Q: An arginine just past the end of a helix sits in the middle of this site on a TonB C-terminal domain-containing protein from Acidobacteriota.

The target sequence is: MKVDTEPPAPKPLLKPVSGGVLNGMAVSLPAPTYPETARRMRVSGIVEVDVIVDENGKVISAQALSGPSALRDVAVQAALRARFTPTKLSGQPVKISGRINYNFTLPR

The starting antibody Fv is: VH: QVQLQETGGGLVQPGASMKLSCKASGFTLSNSLSYWVRQRPGQGLEWVAWINREIGNKDYNDKVKGRATITRDTSSNTAYLQMSSLTSEDTAVYYCARDEYHMAYWGQGTTVTVSS VL: DIVLTQTPLTLPVSPGQRATISCRASQSLEDGGKNYLQWYQQKPGQPPKLLVYWASKLASGVPARFSGSGSGTDFTLTIHPVEPEDFATYFCQQDFTARDTFGGGTKLEIK

Co-folded model of the target and the binder:
């Protein structure tokens, strides 16, 4: 129980910490579904998705920055399903901003 | 309606080069594929190459890789196949085909004969 | 590359009968509930004509007497009843990979 004379401390950090490329830091990184029309039209390439990961490791914001337009929506949906270990700054869990790269390659 | 017409066939000597053209009319789709498929006399169909007309990515049958180049000119709605170092195994009718989902549109073909 | 094996090589039938043509793939052509196999008809001196896509869907303008079936590695084109204009060569084709391959063909002949 907190002492009656002490108000709850405000959280000191509201801005995400920059994390760079996050691919290797994921606990779970679901693969996007290859869209049917993109597959048949041989559309391939890398989609770069800008994300914000919350204090619990959940992706709460995802936006495609680059890549073929036909692949962007499925990449964003996969990014929203990704999970990361919570990042701590001075023992406090923080939000992380970063990027996830999705490389779409055609079956060979 | 899309119509496809191949040109550039004829009699060539072994070791020579060729350039085939496929002109499309009726519509232009920037995200469609152009294919080259060939058929040797009395034989089945063999894929040669494809190109995505919008993005420009492409691939080739291993039998022609290194000596074939597929290109497109979107302004003239034309696809090209260049091949070098021709041998008698390249003698065939060459078809161009075009598709959004599958090879639904085919030209009438142009015949290439490689003779010694 | 994926090998498609068609049987039989020649198929004699009489008009009005059923023709059944098989195509076997060297690996499964199924992904996401779709089978990436097509059927084409080719008459002498003509380009191929698409009949069936995704194993079982009829292309626009193709008569209902044509049907495709099968999944995975084993596929069938059925023509019933065979009409005089159906005597031609039939090819299966796969686009499961970006490196298309065709079967060797089945010639449908008048019996």
């Amino acid at each position: 129980m907190k002492v009656d004379t002490e108000p709850p401390a405000p959280k000191p950090l509201l801005k995400p910490v920059s994390g760079g490329v996050l691919n290797g830091m994921a606990v779970s990184l679901p693969a996007p579904t290859y869209p049917e029309t993109a597959r048949r039209m041989r559309v391939s390439g890398i989609v770069e998705v800008d994300v914000i990961v919350d204090e619990n490791g959940k992706v709460i914001s995802a936006q495609a920055l680059s890549g073929p337009s036909a692949l962007r929506d499925v990449a964003v949906q996969a990014a929203l399903r990704a999970r990361f270990t919570p990042t701590k700054l001075s023992g406090q869990p923080v939000k992380i901003s970063g990027r996830i790269n999705y490389n779409f390659t055609l079956p060979r | 309606q899309v119509q496809l017409q191949e040109t550039g066939g004829g009699l060539v000597q072994p070791g020579a080069s060729m350039k085939l053209s496929c002109k499309a009319s009726g519509f232009t789709l920037s995200n469609s594929l152009s294919y080259w498929v060939r058929q040797r006399p009395g034989q089945g169909l063999e894929w040669v190459a494809w190109i995505n007309r919008e993005i420009g990515n492409k691939d080739y049958n291993d039998k022609v890789k290194g000596r074939a180049t597929i290109t497109r000119d979107t302004s003239s709605n034309t696809a090209y196949l260049q091949m070098s170092s021709l041998t008698s195994e390249d003698t065939a009718v060459y078809y161009c085909a075009r598709d959004e989902y599958h090879m639904a549109y085919w030209g009438q073909g142009t015949t290439v004969t490689v003779s010694s | 590359d994926i090998v498609l094996t068609q049987t039989p090589l020649t198929l004699p039938v009489s008009p009005g009968q059923r023709a059944t043509i098989s195509c076997r793939a060297s690996q499964s052509l199924e992904d996401g509930g779709k089978n990436y196999l097509q059927w084409y008809q080719q008459k002498p001196g003509q380009p191929p004509k698409l009949l069936v896509y995704w194993a079982s869907k009829l292309a626009s303008g193709v008569p209902a007497r044509f049907s495709g079936s099968g999944s995975g590695t084993d596929f069938t084109l059925t023509i019933h009843p065979v009409e005089p204009e159906d005597f031609a060569t039939y090819f299966c084709q796969q686009d499961f990979t970006a490196r298309d391959t065709f079967g060797g063909g089945t010639k449908l002949e008048i019996k």

How do they meet?

A: Nothing here is measured: structures and binding effects are all model predictions. Numbering is sequential along each chain; H: and L: mark the heavy and light chains, and target residues have no prefix.

That arginine, Arg42, lies against H:Leu33, H:Trp50 and L:Ala98 and forms a salt bridge with L:Asp100. Beside it, the helix presents Glu36, Arg39, Arg40 and Met41, while loops supply Val43, Leu106, Pro107 and Arg108. Each variant is compared with the reference, the best design so far.

Q: What does L:E30L/L:F96Y/L:A98I do?

A: It is predicted to bind better and becomes the reference. In CDR-L3, L:Ile98 keeps alanine's contacts with Arg42, Leu106 and the Pro107 backbone, adding a backbone hydrogen bond to Arg42 and packing against Arg108. L:Tyr96 retains its backbone bond to Arg39 and now reaches Pro107. Neither residue at L:30 makes a steady contact. Fuller packing plausibly helps, though no mutation is isolated.

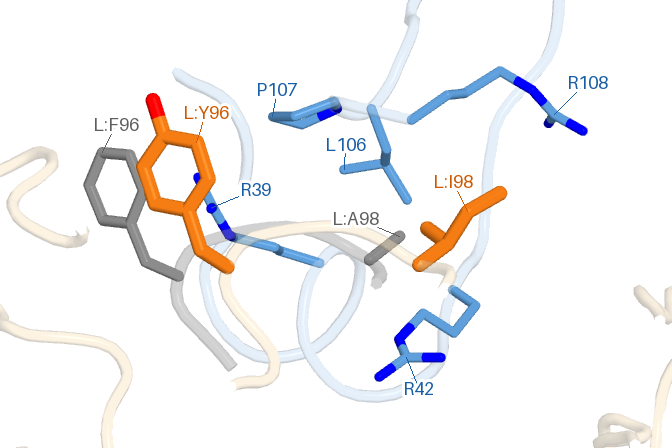
L:A98I and L:F96Y near Arg39, Arg42 and Leu106 to Arg108, with old side chains gray, new ones orange and target residues blue. Here and below, any dashes link polar atoms that lie close in one sampled model; a bond that most other predictions lack is treated as absent in the text.

Q: And H:N31Q/H:N57S/L:Y36N?

A: Predicted binding is worse. H:Gln31 leaves Met41, H:Ser57 loses the hydrogen bond to Arg42's backbone, and L:Asn36 gives up tyrosine's bond to Glu36 and its packing along the helix. The latter two side chains may be too short.

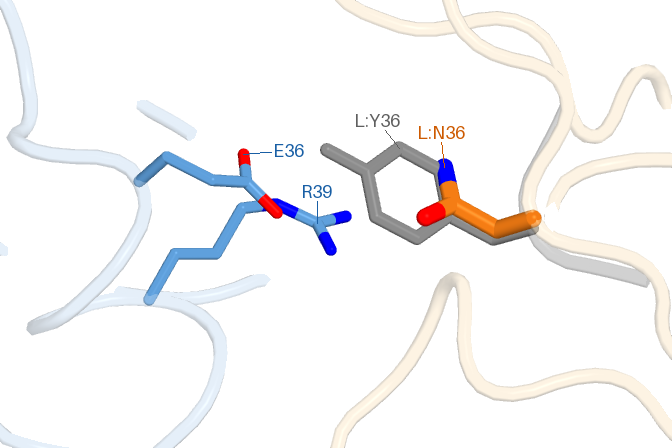
L:Y36N beside Glu36 and Arg39.

Q: What about H:S32D/L:Y36W/L:I98F?

A: This variant is predicted to bind far worse. It has no reliable pose, so its contacts are unknown. H:Ser32 only grazes Met41, but L:Tyr36 and L:Ile98 already fit against the target, where larger rings might crowd it.

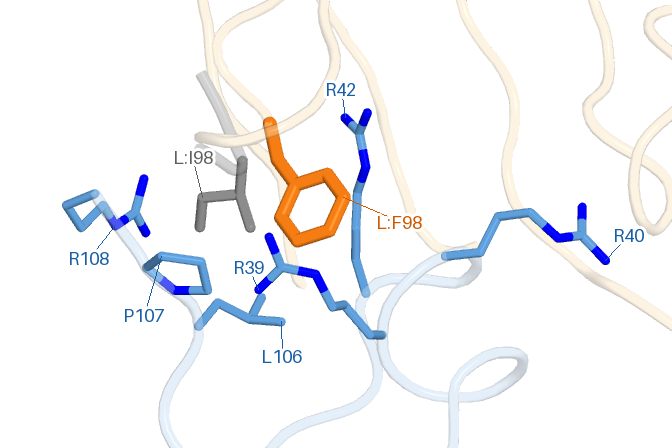
L:I98F with Arg39, Arg40, Arg42 and Leu106 to Arg108.

Q: How does H:N31M/H:L33I/H:N57T/L:Y36Q fare?

A: Far worse, by prediction. H:Ile33 preserves packing with Met41 and Arg42, but H:Met31 only brushes Met41 and H:Thr57 loses the bond to Arg42's backbone. L:Gln36 hydrogen-bonds to Arg39 while abandoning Glu36. These losses may add up.

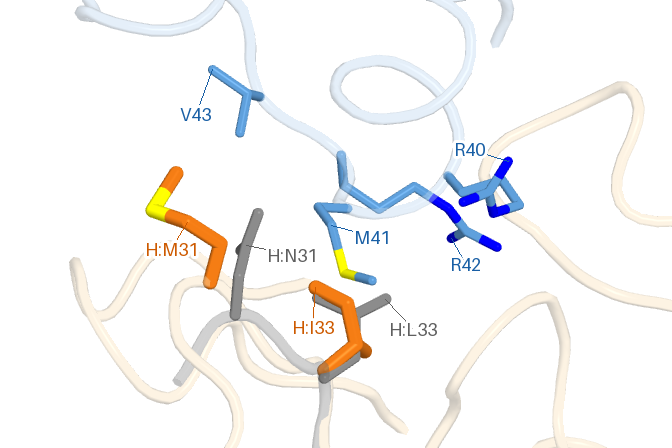
H:L33I and H:N31M beside Arg40 to Val43.

Q: And H:N52H/L:D100N?

A: The pair is predicted to bind worse. H:His52 rests against Met41 without asparagine's bond to its backbone. L:Asn100 reduces the Arg42 salt bridge to a hydrogen bond, and L:Tyr36 loses its bond to Glu36. Weaker polar pairing is a possible cause.

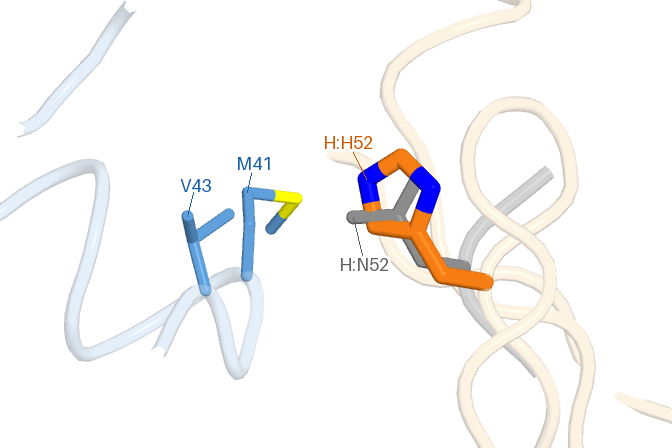
H:N52H beside Met41 and Val43.

Q: What happens with H:Y101L/L:Y96T/L:I98F?

A: The model expects far worse binding and finds no dependable pose. H:Tyr101 only skims Arg40 in the reference, whereas L:Tyr96 and L:Ile98 both engage Pro107, so suspicion falls on reshaping CDR-L3.

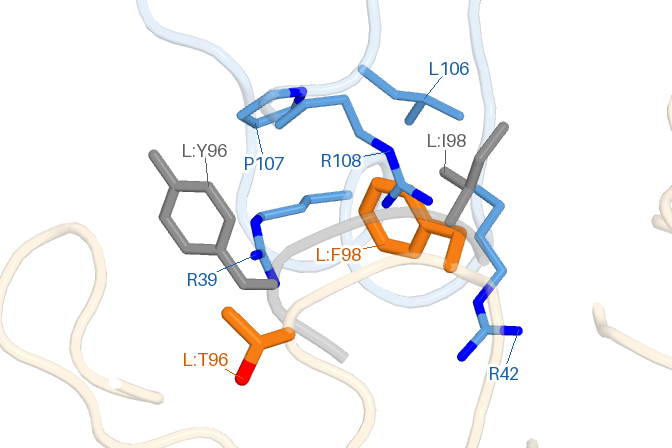
L:I98F and L:Y96T near Arg39, Arg42 and Leu106 to Arg108.

Q: What about H:S30T/H:S32T/H:H102G/L:T97S?

A: It is predicted to bind better, and all four mutations carry forward. L:Ser97 lies against Pro107 and Arg108 just as threonine does, H:32 still grazes Met41, and H:30 and H:102 have no steady contact before or after. H:Tyr101 gains packing with Arg40, while L:Tyr36 loses its Glu36 bond. The contacts do not clearly explain the gain.

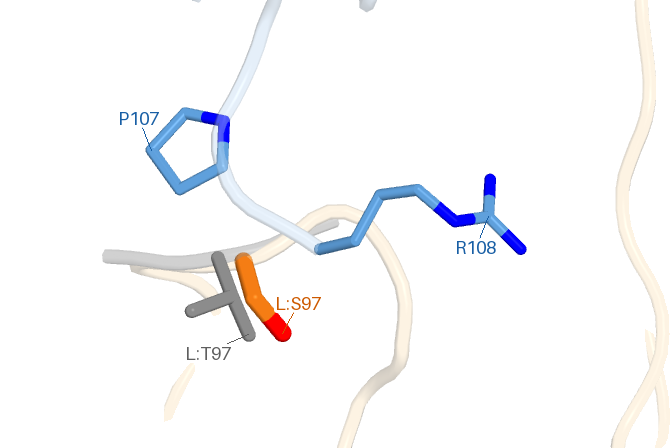
L:T97S beside Pro107 and Arg108.

Q: And H:T32I/H:E100A/L:D100N?

A: Binding is predicted to be worse. H:Ala100 loses the backbone bond to Arg40, and neutral L:Asn100 scarcely reaches Arg42, aspartate's salt-bridge partner. H:Ile32 stays marginal at Met41. A new bridge from H:Asp99 to Arg40 apparently cannot compensate, and packing with Val43 and Pro107 also diminishes.

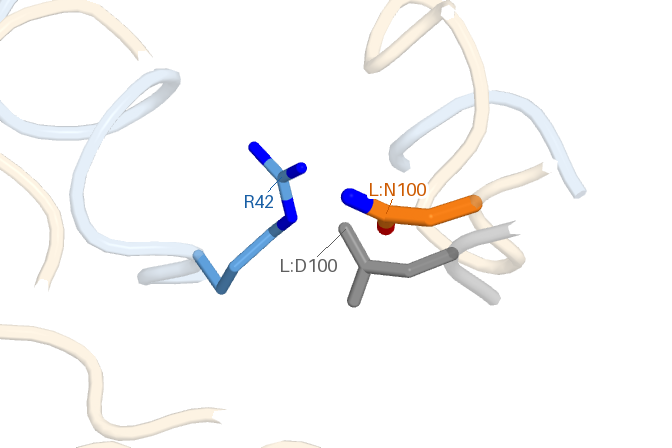
L:D100N beside Arg42.

Q: How about H:N57Q/L:D31Y/L:G32N?

A: Predicted binding is about the same, so the reference stays. The longer H:Gln57 moves its hydrogen bond from Arg42's backbone to Ser44's. L:Tyr31 trades a salt bridge with Arg39 for packing, and L:32 still lacks steady contact. The new interactions may roughly replace the old.

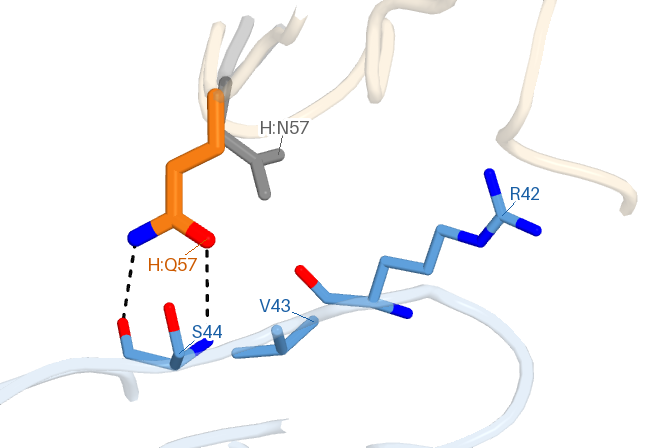
H:N57Q near Arg42, Val43 and Ser44.

Q: What does H:N31L/H:R53P do?

A: This pair is predicted to bind better and joins the reference. H:Leu31 grazes Met41 much as asparagine does, and H:Pro53 brushes it where arginine has no steady contact. Elsewhere, H:Tyr35 hydrogen-bonds to Arg42, H:Asp99 bridges to Arg40 and L:Tyr36 regains its Glu36 bond, while H:Glu100 loses its bond to Arg40. Proline restricts the backbone, so the benefit may come indirectly through loop shape.

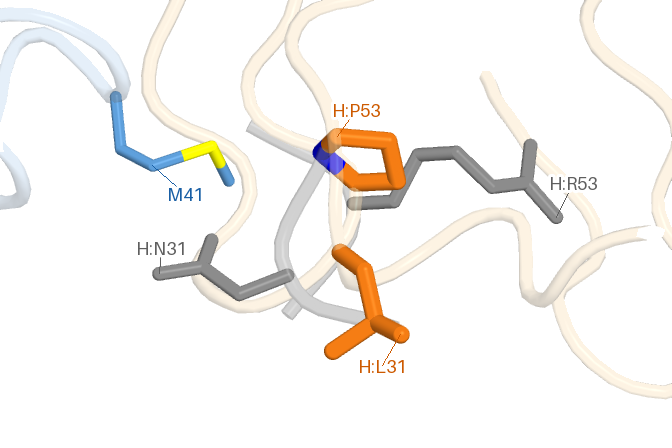
H:N31L and H:R53P beside Met41.

Q: And L:S97D/L:I98A?

A: The prediction is far worse binding. L:Asp97 loses serine's packing with Pro107, and L:Ala98 keeps only glancing contact with Arg42 and Pro107. The bridge from H:Asp59 to Arg108 also disappears, suggesting a looser hold on the target's tail.

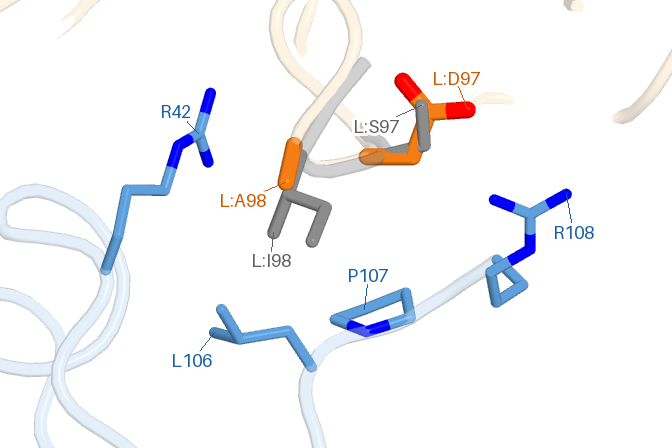
L:I98A and L:S97D near Arg42 and Leu106 to Arg108.

Q: What about H:G102H/L:L30E/L:D95S/L:I98A?

A: It too is predicted to bind far worse. Arg40 loses its salt bridges with both L:Asp95 and H:Asp99. L:Ala98 keeps Leu106 and the Pro107 backbone but releases Arg42 and Arg108. H:His102 and L:Glu30 make no steady contact. Lost charge pairing and lost packing could both contribute.

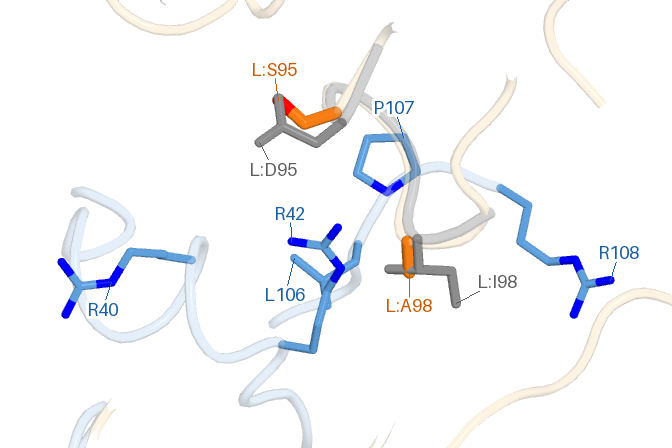
L:I98A and L:D95S near Arg40, Arg42 and Leu106 to Arg108.

Q: How does H:D99S/L:Y36L/L:R99H/L:D100T fare?

A: Predicted binding is essentially unchanged, and the reference stands. H:Ser99 and L:Thr100 give up bridges to Arg40 and Arg42, and L:Leu36 loses most of tyrosine's helix contacts. However, L:His99 packs against Arg108 in place of a like-charged arginine, and H:Asp62 replaces H:Asp59 as Arg108's partner. Relieved repulsion may offset the losses.

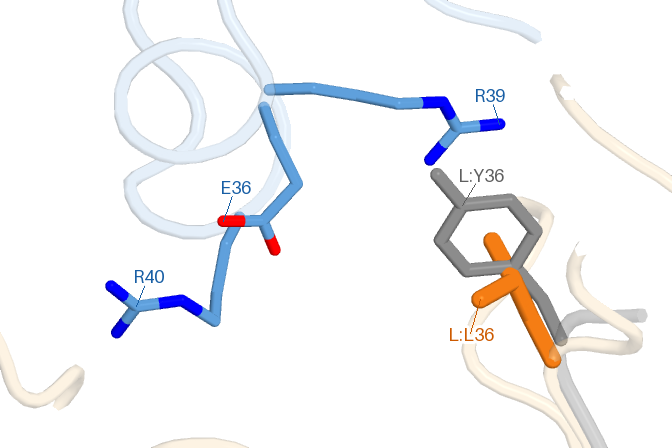
L:Y36L near Glu36, Arg39 and Arg40.

Q: And H:L31I/H:L33F/H:N52L/L:Y96P?

A: Far worse binding is predicted, with no trustworthy pose. H:31 is peripheral, but phenylalanine might overfill H:Leu33's place against Met41 and Arg42. Leucine cannot make H:Asn52's side-chain bond to Met41, and proline could distort the backbone through which L:Tyr96 meets Arg39.

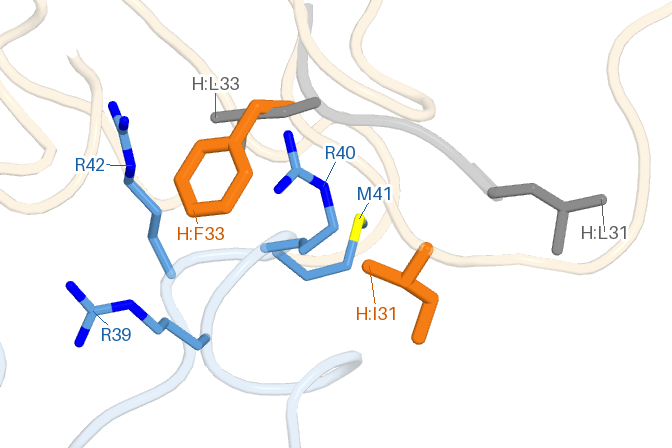
H:L33F and H:L31I laid onto the reference pose, near Arg39 to Arg42.

Q: What happens with H:D59E/L:Y96R/L:S97E/L:I98F?

A: It is predicted to bind far worse, and cannot be placed reliably. The mutations lengthen Arg108's acidic partner and replace three consecutive residues whose backbones bond to Arg39, Arg42 and Pro107. Bulk at L:98 or positive charge at L:96 might be unwelcome among these arginines.

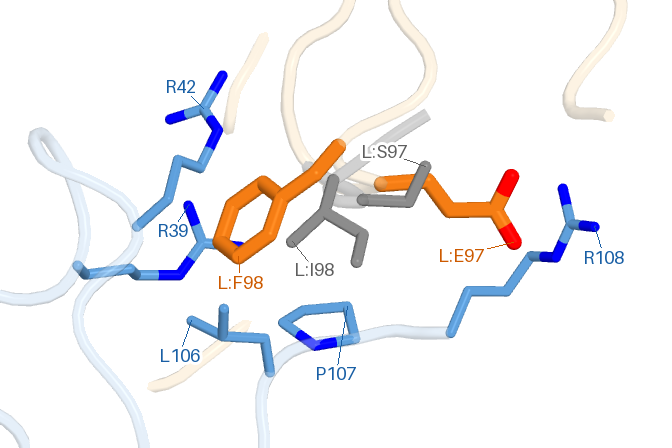
L:I98F and L:S97E near Arg39, Arg42 and Leu106 to Arg108.

Q: How about H:I55L/L:D31E/L:I98A?

A: Modelled binding is far worse. H:Leu55 still meets Val43 and L:Glu31 still bridges to Arg39, but L:Ala98 loses Arg42 and Arg108. L:Ser97's bond to Arg42 and H:Tyr101's packing with Arg40 also go. That points toward the alanine without isolating it.

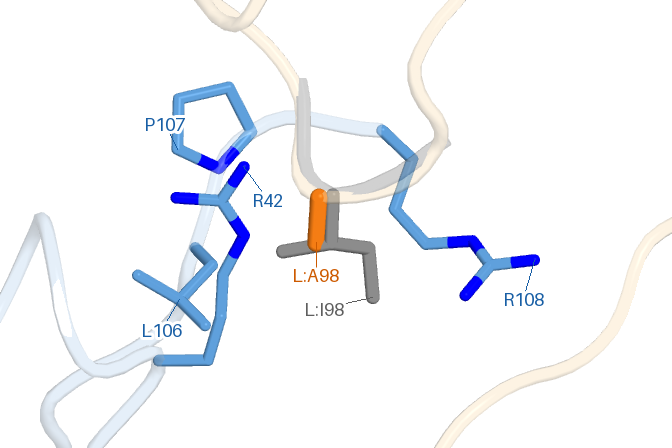
L:I98A beside Arg42 and Leu106 to Arg108.

Q: And H:L31D/H:N57Q/H:G102H/L:I98A?

A: This one is predicted to bind worse. L:Ala98 keeps both backbone bonds, perhaps softening the loss of packing with Arg42 and Arg108. H:Gln57 shifts to Ser44, H:Asp31 stays peripheral, and H:His102 loses a faint touch on Arg40. H:Tyr35's bond to Arg42 and H:Asp99's bridge to Arg40 disappear.

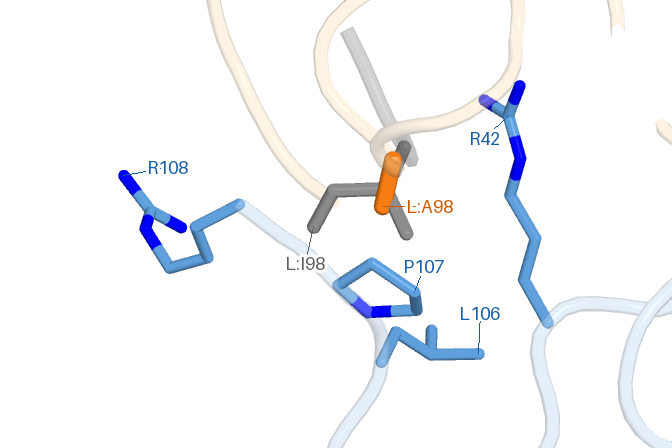
L:I98A with Arg42, Leu106, Pro107 and Arg108.

Q: Which design comes out best?

A: The one combining H:S30T/H:N31L/H:S32T/H:R53P/H:H102G with L:E30L/L:F96Y/L:T97S/L:A98I. It is predicted to bind far better than the start, with a confidently modelled interface.

Its sequence is: VH: QVQLQETGGGLVQPGASMKLSCKASGFTLTLTLSYWVRQRPGQGLEWVAWINPEIGNKDYNDKVKGRATITRDTSSNTAYLQMSSLTSEDTAVYYCARDEYGMAYWGQGTTVTVSS VL: DIVLTQTPLTLPVSPGQRATISCRASQSLLDGGKNYLQWYQQKPGQPPKLLVYWASKLASGVPARFSGSGSGTDFTLTIHPVEPEDFATYFCQQDYSIRDTFGGGTKLEIK

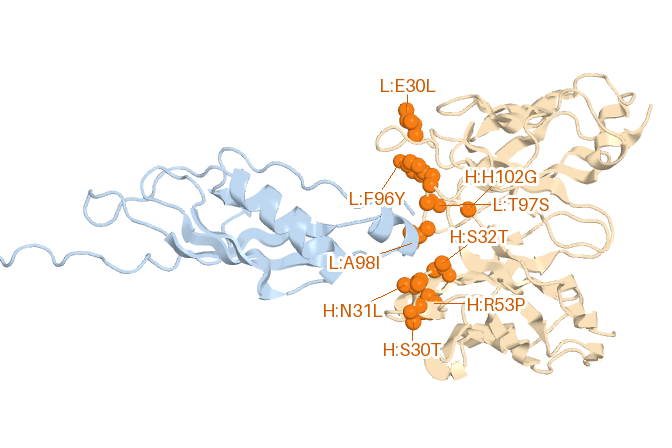
The whole final complex, with the target pale blue, the binder pale orange and side chains that differ from the start as orange spheres.

Q: What does this target want from a binder?

A: The predictions favor a CDR-L3 whose backbone bonds to Arg39, Arg42 and Pro107, with tyrosine at L:96, serine at L:97 and a branched, nonpolar isoleucine at L:98. Every variant replacing that isoleucine with alanine or phenylalanine fares worse, though always alongside other mutations.

Around Met41 to Val43, they favor nonpolar packing from H:Leu33, H:Trp50 and H:Ile55, with amides at H:52 and H:57 reaching the target's backbone. Aspartates at L:31, L:95, L:100, H:59 and H:99 match the four arginines, and L:Tyr36 covers Glu36 and Arg39. That tyrosine and some salt bridges appear tradable when other contacts compensate. The changes to avoid are shrinking or enlarging L:Ile98 and removing polar partners with too little gained in return.